User: The target is a DUF4265 domain-containing protein from Pseudomonadota.

Target sequence: MEKIAFALDIDGDWPPVATEHVWCEKTGSVYELHNAPFFIQCLALGDKFTAEPDPVNGCIFDFVVVEPSGHSLAWIIERAGLKFDDHAHELSSLGLRVEGFPRFDLFAVDVPASVDSDAVNALMDRLESLGFALAFPVWRH

Starting nanobody, numbered sequentially: QLQLVESGGGLVQAGGSMRLSCAASRNIAAYNLGWHRQAPGKQRELVAKIKRLITYYADSVKGRFTISRDNTKNTVYLQMNSLKVEDTAVYYCAAYSEFSEKTYWGQGTQVTVSS

Modelled complex:
Amino acid sequence: MEKIAFALDIDGDWPPVATEHVWCEKTGSVYELHNAPFFIQCLALGDKFTAEPDPVNGCIFDFVVVEPSGHSLAWIIERAGLKFDDHAHELSSLGLRVEGFPRFDLFAVDVPASVDSDAVNALMDRLESLGFALAFPVWRH
Amino acid sequence: QLQLVESGGGLVQAGGSMRLSCAASRNIAAYNLGWHRQAPGKQRELVAKIKRLITYYADSVKGRFTISRDNTKNTVYLQMNSLKVEDTAVYYCAAYSEFSEKTYWGQGTQVTVSS
């Protein structure tokens, strides 16, 4: 288990940081992701990927997913007047795992492959209808 | 800054098909993506959008147009079938970021449907 840095592609003021560190298990030339990202797109918990860390700064700039885990990833942005905490139990009861990044009013939602597709899609539709801002950097359900 | 470039437009006969492509300069997986069109003398109108699994289509194109995305190629597509003269317009690719609350627009590609 090792901590790997990804270089982030900033456009204007987002993401608000230049790198994101994630936990990976490396076996040979293949990495396996062990936490849900807050800013890295196209990579979900349990995905196996290949990458060539930059020889100077050690950051991953590009990667290729070689074995998708079947997990999905959603990001929830907590805007003024809405409190995600009121809904956190609803997500956990469905088997979703939620990590918060309070500094940026951001939640990363891991959706395990075993979660019922109709149920999780209905939940996401309902959260959006309540006014939560959601993004879906990886959606396999 | 995200840049979008449309391609695939041109002249087509009514009843024909055409596929538009929109290439993005950066990763678009987390964006809400759409196609809009503007006919001469008219306001720009939403044609299709895609977020997660959910697609929306204007009533005038339902059943004839299909929006899709390929996140590995940073590309959005619009498949247009059973084209009508009234589909003649400049077609614009759009990407909306929930984080920045900004919409990014392409420069447009002309589609002309002749009878």
């Amino acid at each position: 288990m090792e901590k790997i840095a990804f270089a982030l592609d900033i456009d204007g003021d987002w993401p608000p940081v230049a790198t994101e560190h994630v936990w990976c298990e490396k076996t040979g030339s293949v990495y396996e992701l062990h936490n849900a990202p807050f800013f890295i797109q196209c990579l979900a918990l349990g995905d196996k990927f290949t990458a060539e860390p930059d020889p100077v700064n050690g950051c991953i700039f590009d990667f290729v997913v070689v074995e998708p885990s079947g997990h999905s990833l959603a990001w929830i942005i907590e805007r003024a007047g809405l409190k995600f905490d009121d809904h956190a139990h609803e997500l956990s009861s469905l088997g979703l795992r939620v990590e918060g990044f309070p500094r940026f009013d951001l939640f990363a939602v891991d959706v395990p492959a075993s979660v019922d597709s109709d149920a999780v899609n209905a939940l996401m539709d309902r959260l959006e209808s309540l006014g939560f801002a959601l993004a879906f950097p990886v959606w396999r359900h | 800054q995200l840049q979008l470039v449309e391609s695939g437009g041109g002249l087509v006969q009514a009843g024909g098909s055409m596929r538009l492509s929109c290439a993005a300069s950066r990763n678009i997986a987390a964006y809400n993506l759409g196609w809009h069109r503007q006919a001469p003398g008219k306001q720009r109108e939403l044609v299709a959008k895609i977020k997660r699994l959910i697609t929306y289509y204007a009533d005038s194109v339902k059943g004839r147009f299909t929006i899709s995305r390929d996140n590995t190629k940073n590309t959005v597509y619009l498949q247009m079938n059973s084209l009508k003269v009234e589909d003649t317009a400049v077609y614009y690719c759009a990407a909306y970021s929930e984080f920045s609350e900004k919409t990014y627009w392409g420069q447009g590609t002309q589609v002309t449907v002749s009878s």

Reply: All structures and effects here are computed, not measured in experiments.

User: Binder A29 touches target P137, and its backbone hydrogen-bonds to Q41. What does A29->D do?

Reply: It is expected to reduce affinity. Aspartate keeps the P137 contact, but the Q41 bond goes, as do contacts from binder Q1, R26 and N27. A charge here may unsettle CDR1.

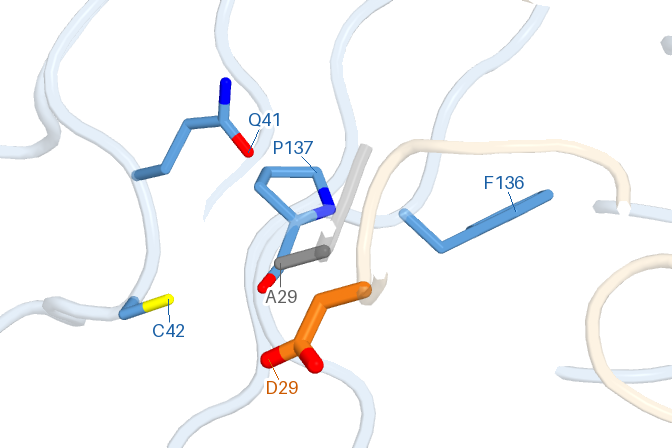
A29->D near target Q41 and P137, with the old side chain gray, the new orange and the target blue. Each close-up shows one of several predicted models, with close polar atoms joined by dashes; the text counts only contacts that most of the models share.

User: Binder R52 forms salt bridges with target D125 and E128, hydrogen-bonds to N121 and lies against F136 and W139. What about R52->I?

Reply: The candidate is far less likely to bind, by the model, and has no reliable bound structure. Isoleucine probably lacks the reach and charge this acidic, aromatic patch needs.

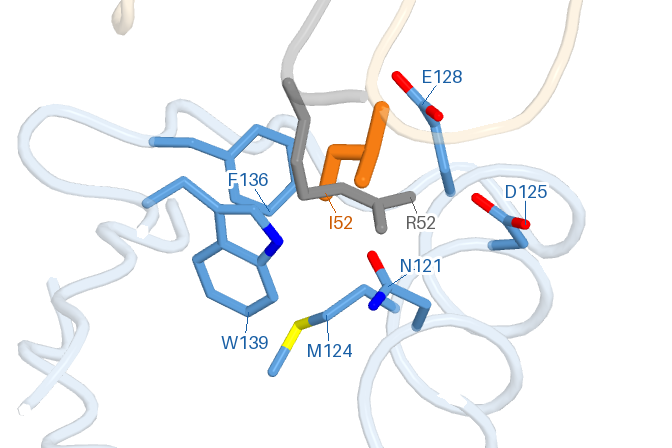
R52->I with target N121, D125, E128, F136 and W139.

User: Binder A30 touches target Q41, W75 and P137, while L53 rests on target W139. And A30->L/L53->Y?

Reply: The predicted effect is negative. L30 keeps those neighbors but loses a backbone hydrogen bond to Q41, and Y53 leaves W139 to bond with target N121. Extra bulk at either position could be responsible.

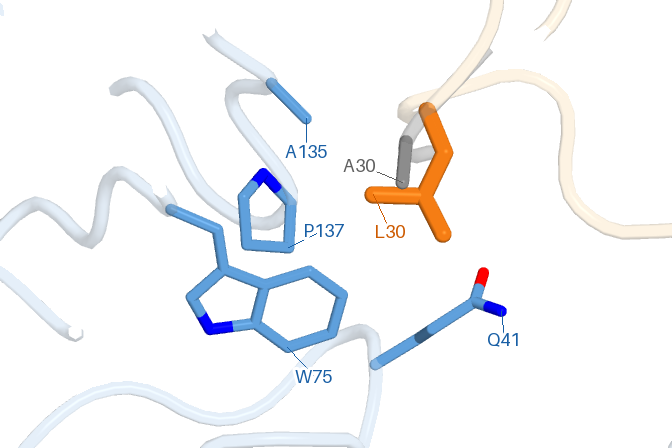
A30->L beside target Q41, W75 and P137.

User: Binder F99 sits among target W14, W75, I77, L106 and A135. How does L53->S/F99->I fare?

Reply: This is expected to be a stronger binder and becomes the baseline. S53 only grazes target N121 and W139, while I99 retains W14, I77 and A135. Binder E98 trades its salt bridge with target R79 for a bond to the L134 backbone. A smaller residue may suit the hydrophobic pocket, though neither change is isolated.

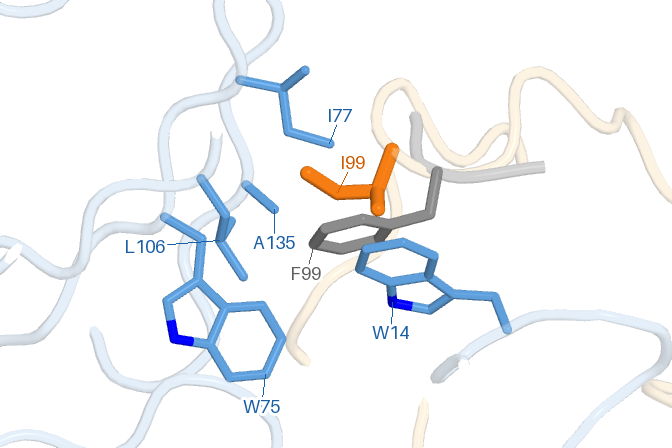
F99->I among target W14, W75, I77, L106 and A135.

User: In that pocket, against target W14, I77 and A135, what does I99->L do?

Reply: It is expected to enhance affinity and is carried forward. Leucine keeps those contacts and adds target W75. The two side chains are the same size, so branching farther from the backbone probably fits better.

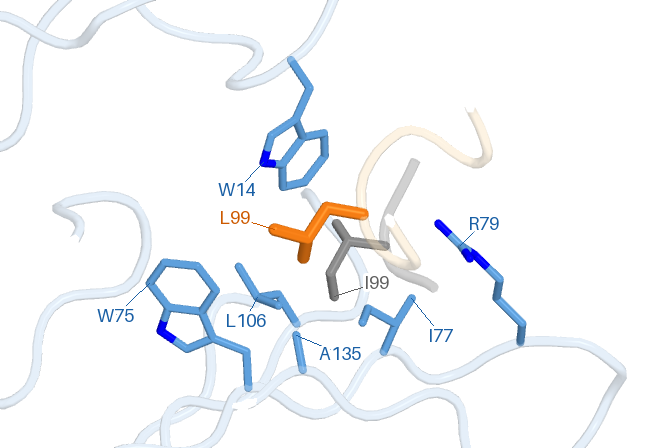
I99->L with target W14, W75, I77 and A135.

User: Binder S53 now skims target N121, Y56 has no lasting contact, S100 brushes target D13 and W14, and Y104 hydrogen-bonds to target D11. What about S53->L/Y56->N/S100->Q/Y104->I?

Reply: The set is predicted to be advantageous, and all four enter the baseline. Q100 bonds to the D11 backbone and leans on W14. L53 grazes target W139, R140 and H141, while N56 and I104 have no stable partners. Glutamine's longer reach is a plausible reason, but its share cannot be separated.

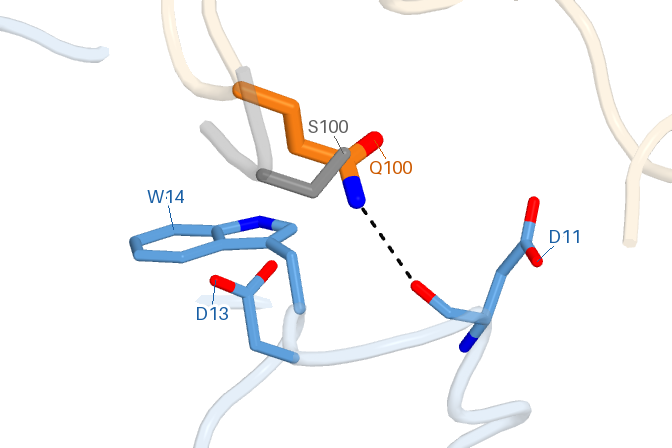
S100->Q beside target D11, D13 and W14.

User: Binder A30 meets target Q41 and P137, and R52 holds target N121, D125, F136 and W139. What follows from A30->P/R52->T?

Reply: A much weaker binder is expected, with no trustworthy placement on the target. Proline cannot donate a backbone hydrogen bond and threonine cannot form a salt bridge, so either may hurt.

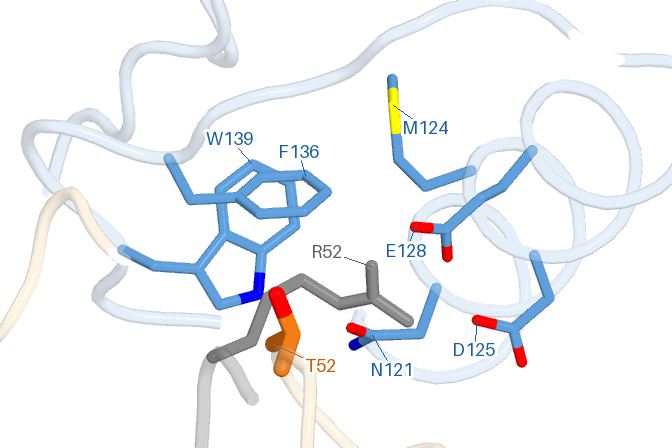
R52->T with target N121, D125, F136 and W139.

User: Binder E98 contacts target R79, E128, A133 and L134, and L99 fills the pocket. Binder K102 skims target D11, and I104 is free. And E98->Q/L99->I/K102->L/I104->Y?

Reply: Together they are predicted to be damaging. Q98 replaces a like-charge approach to E128 with a hydrogen bond, Y104 bonds to D11, I99 stays in the pocket and L102 holds nothing. These apparent gains do not explain the result, though the earlier preference for leucine at 99 may contribute.

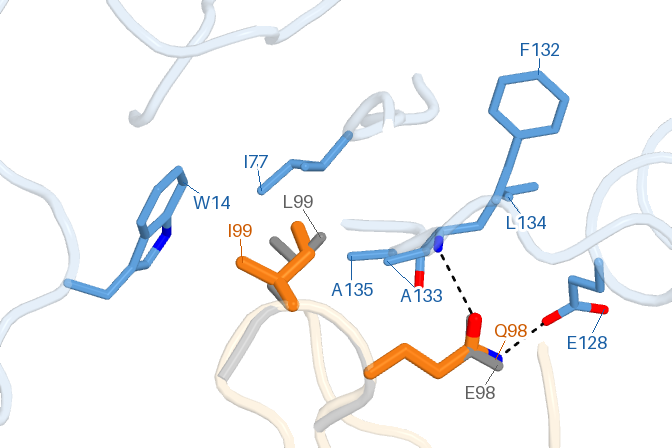
L99->I/E98->Q among target W14, I77, E128, A133 and L134.

User: Binder E101 forms a salt bridge with target R79, which the L99 backbone also bonds. What about L99->I/E101->G?

Reply: Predicted affinity is about unchanged, and the baseline stays. Both links to R79 disappear, while I99 remains in the pocket. The salt bridge seems dispensable, unless the changes offset each other.

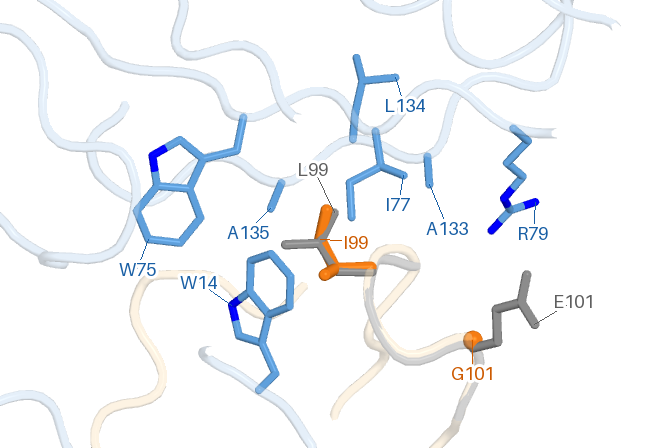
L99->I/E101->G with target W14, I77, R79 and A135.

User: Binder R52 pairs with target D125, L53 and I54 graze target W139 and N121 respectively, and Q100 meets target D11 and W14. How does R52->T/L53->I/I54->V/Q100->N do?

Reply: The predicted effect is strongly negative, and no dependable complex emerges. Losing arginine is the likeliest cause, since the other changes are conservative, but they may add to it.

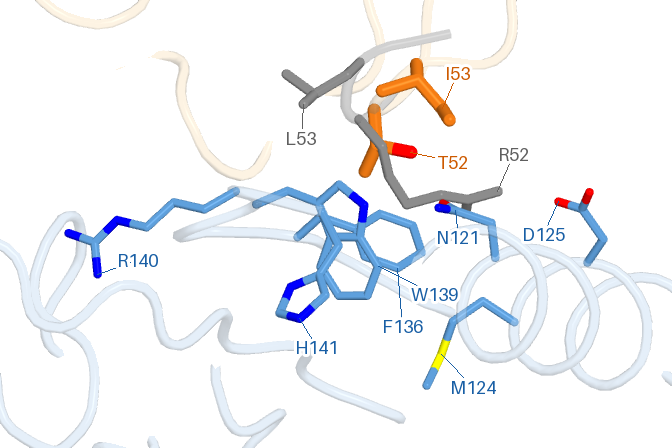
R52->T/L53->I near target N121, D125, F136 and W139.

User: Binder R26 forms a salt bridge with target D9 and touches D11. What if it changes along with the D125 partner, in R26->S/R52->Y?

Reply: By the model, binding is far less likely, and the contacts are too uncertain to describe. Both positive charges go, and an aromatic ring apparently cannot stand in for R52, although S26 may share the blame.

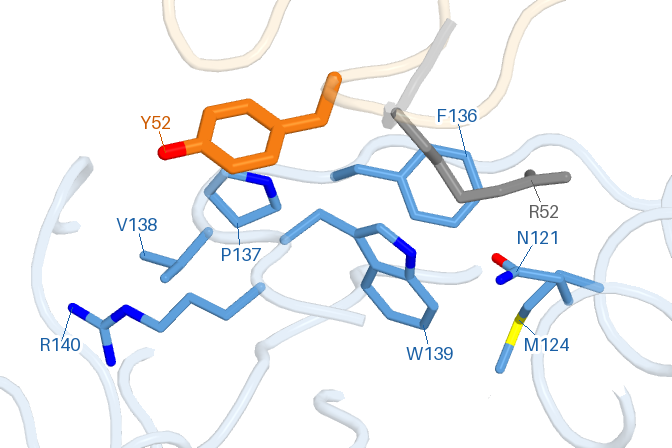
R52->Y beside target N121, M124, F136 and W139.

User: Binder K102 only brushes target D11. What does K102->H do?

Reply: It is expected to reduce affinity. H102 makes no lasting contact, and binder E98 loses its hold on target E128, A133 and L134. That suggests an indirect effect on the shape of CDR3.

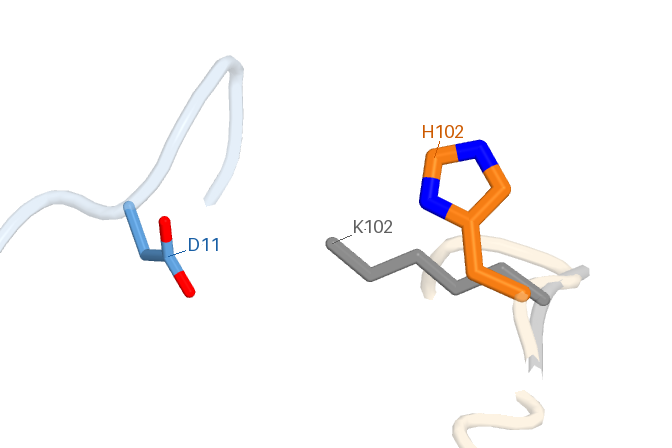
K102->H near target D11.

User: Binder L53 lightly touches target W139, R140 and H141. And L53->F?

Reply: This candidate is expected to be a weaker binder. Phenylalanine presses more fully against all three, but binder A30 loses packing with target Q41, and E98 loses target E128 and L134. The ring may shift the binder at a cost elsewhere.

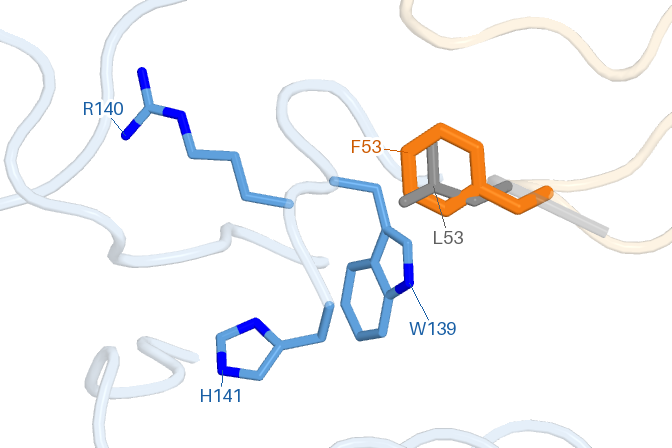
L53->F with target W139, R140 and H141.

User: Binder R26 pairs with target D9, and N27 rests on target Q41. What about R26->K/N27->P?

Reply: The pair is predicted to be tolerated, without displacing the baseline. K26 keeps the salt bridge and bonds to the target I10 backbone, while P27 just skims D9 and Q41. Keeping the positive charge may be enough.

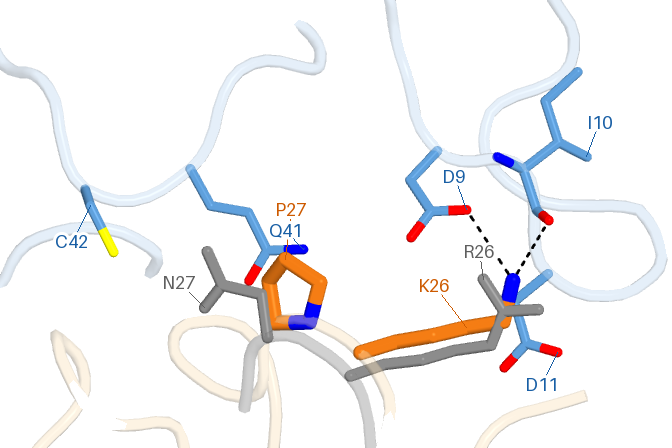
R26->K/N27->P beside target D9, I10, D11 and Q41.

User: Binder I54 scarcely reaches target N121. What does I54->L do?

Reply: The predicted effect is neutral, so I54 stays. L54 has no stable contact, suggesting a peripheral position.

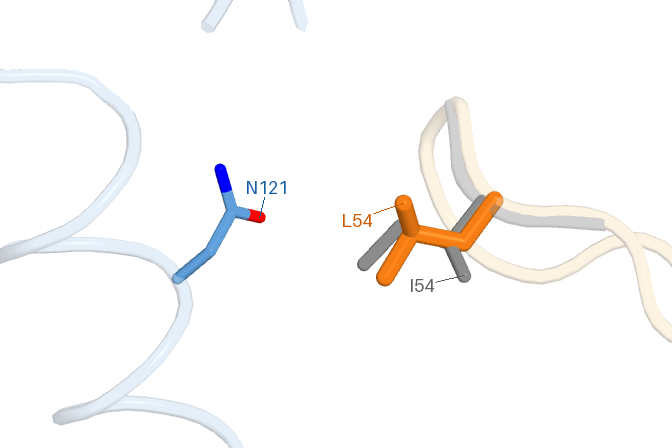
I54->L near target N121.

User: Binder L99 lies against target W14, I77 and A133 through A135, and Q100 bonds to target D11. How does L99->W/Q100->T fare?

Reply: It is predicted to be severely damaging. W99 reaches target W75 and L106 but loses A133, L134 and the backbone bond to R79. T100 gives up D11 and only grazes target D13 and W14. An oversized ring, a shortened polar side chain or both could explain this.

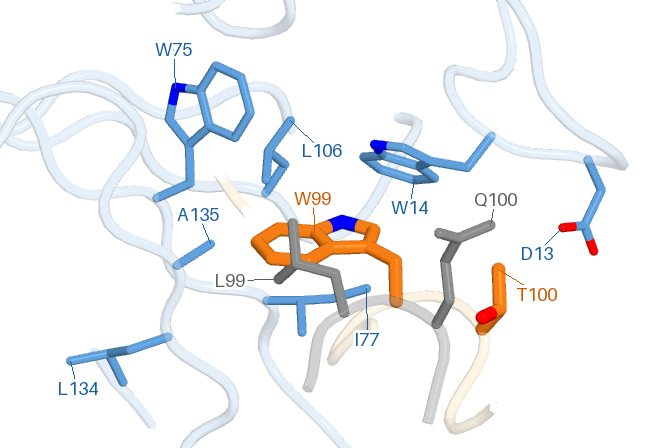
L99->W/Q100->T among target D13, W14, W75, I77 and L106.

User: Binder N27 touches target Q41. And N27->Y?

Reply: Expected affinity is much the same, and the baseline is kept. Tyrosine touches Q41 and adds target C42, so there seems to be room here but little reward for filling it.

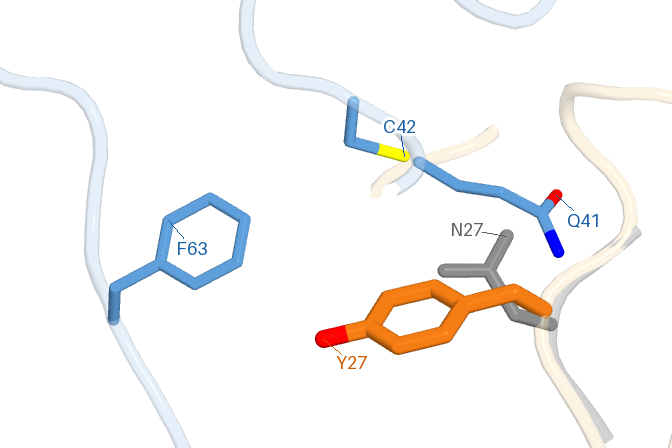
N27->Y with target Q41, C42 and F63.

User: Which candidate is best overall, and what does this target want?

Reply: The baseline carrying Y56->N/F99->L/S100->Q/Y104->I is best, and is expected to be a much stronger binder than the start.

Its sequence: QLQLVESGGGLVQAGGSMRLSCAASRNIAAYNLGWHRQAPGKQRELVAKIKRLITNYADSVKGRFTISRDNTKNTVYLQMNSLKVEDTAVYYCAAYSELQEKTIWGQGTQVTVSS

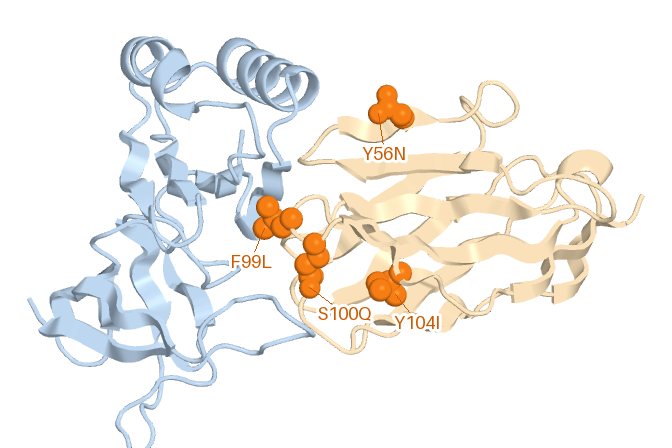
The final complex, with the target pale blue, the binder pale orange and side chains that differ from the start as orange spheres.

The predictions favor arginine at binder position 52, joining target D125 and N121 while lying against F136 and W139. Every candidate lacking it fares far worse. They also favor a medium-sized hydrophobic residue at 99, preferably leucine, for the pocket around target W14, I77 and A135. Glutamine at 100, reaching target D11, looks useful, though it never changes alone.

In CDR1, the predictions support small residues at 29 and 30, near target Q41 and P137, and probably a positive charge at 26 for target D9. Binder positions 27 and 54 tolerate the replacements tried. The model disfavors aspartate at 29, aromatic rings at 53, histidine at 102 and tryptophan at 99 combined with threonine at 100, even where a larger side chain adds contacts.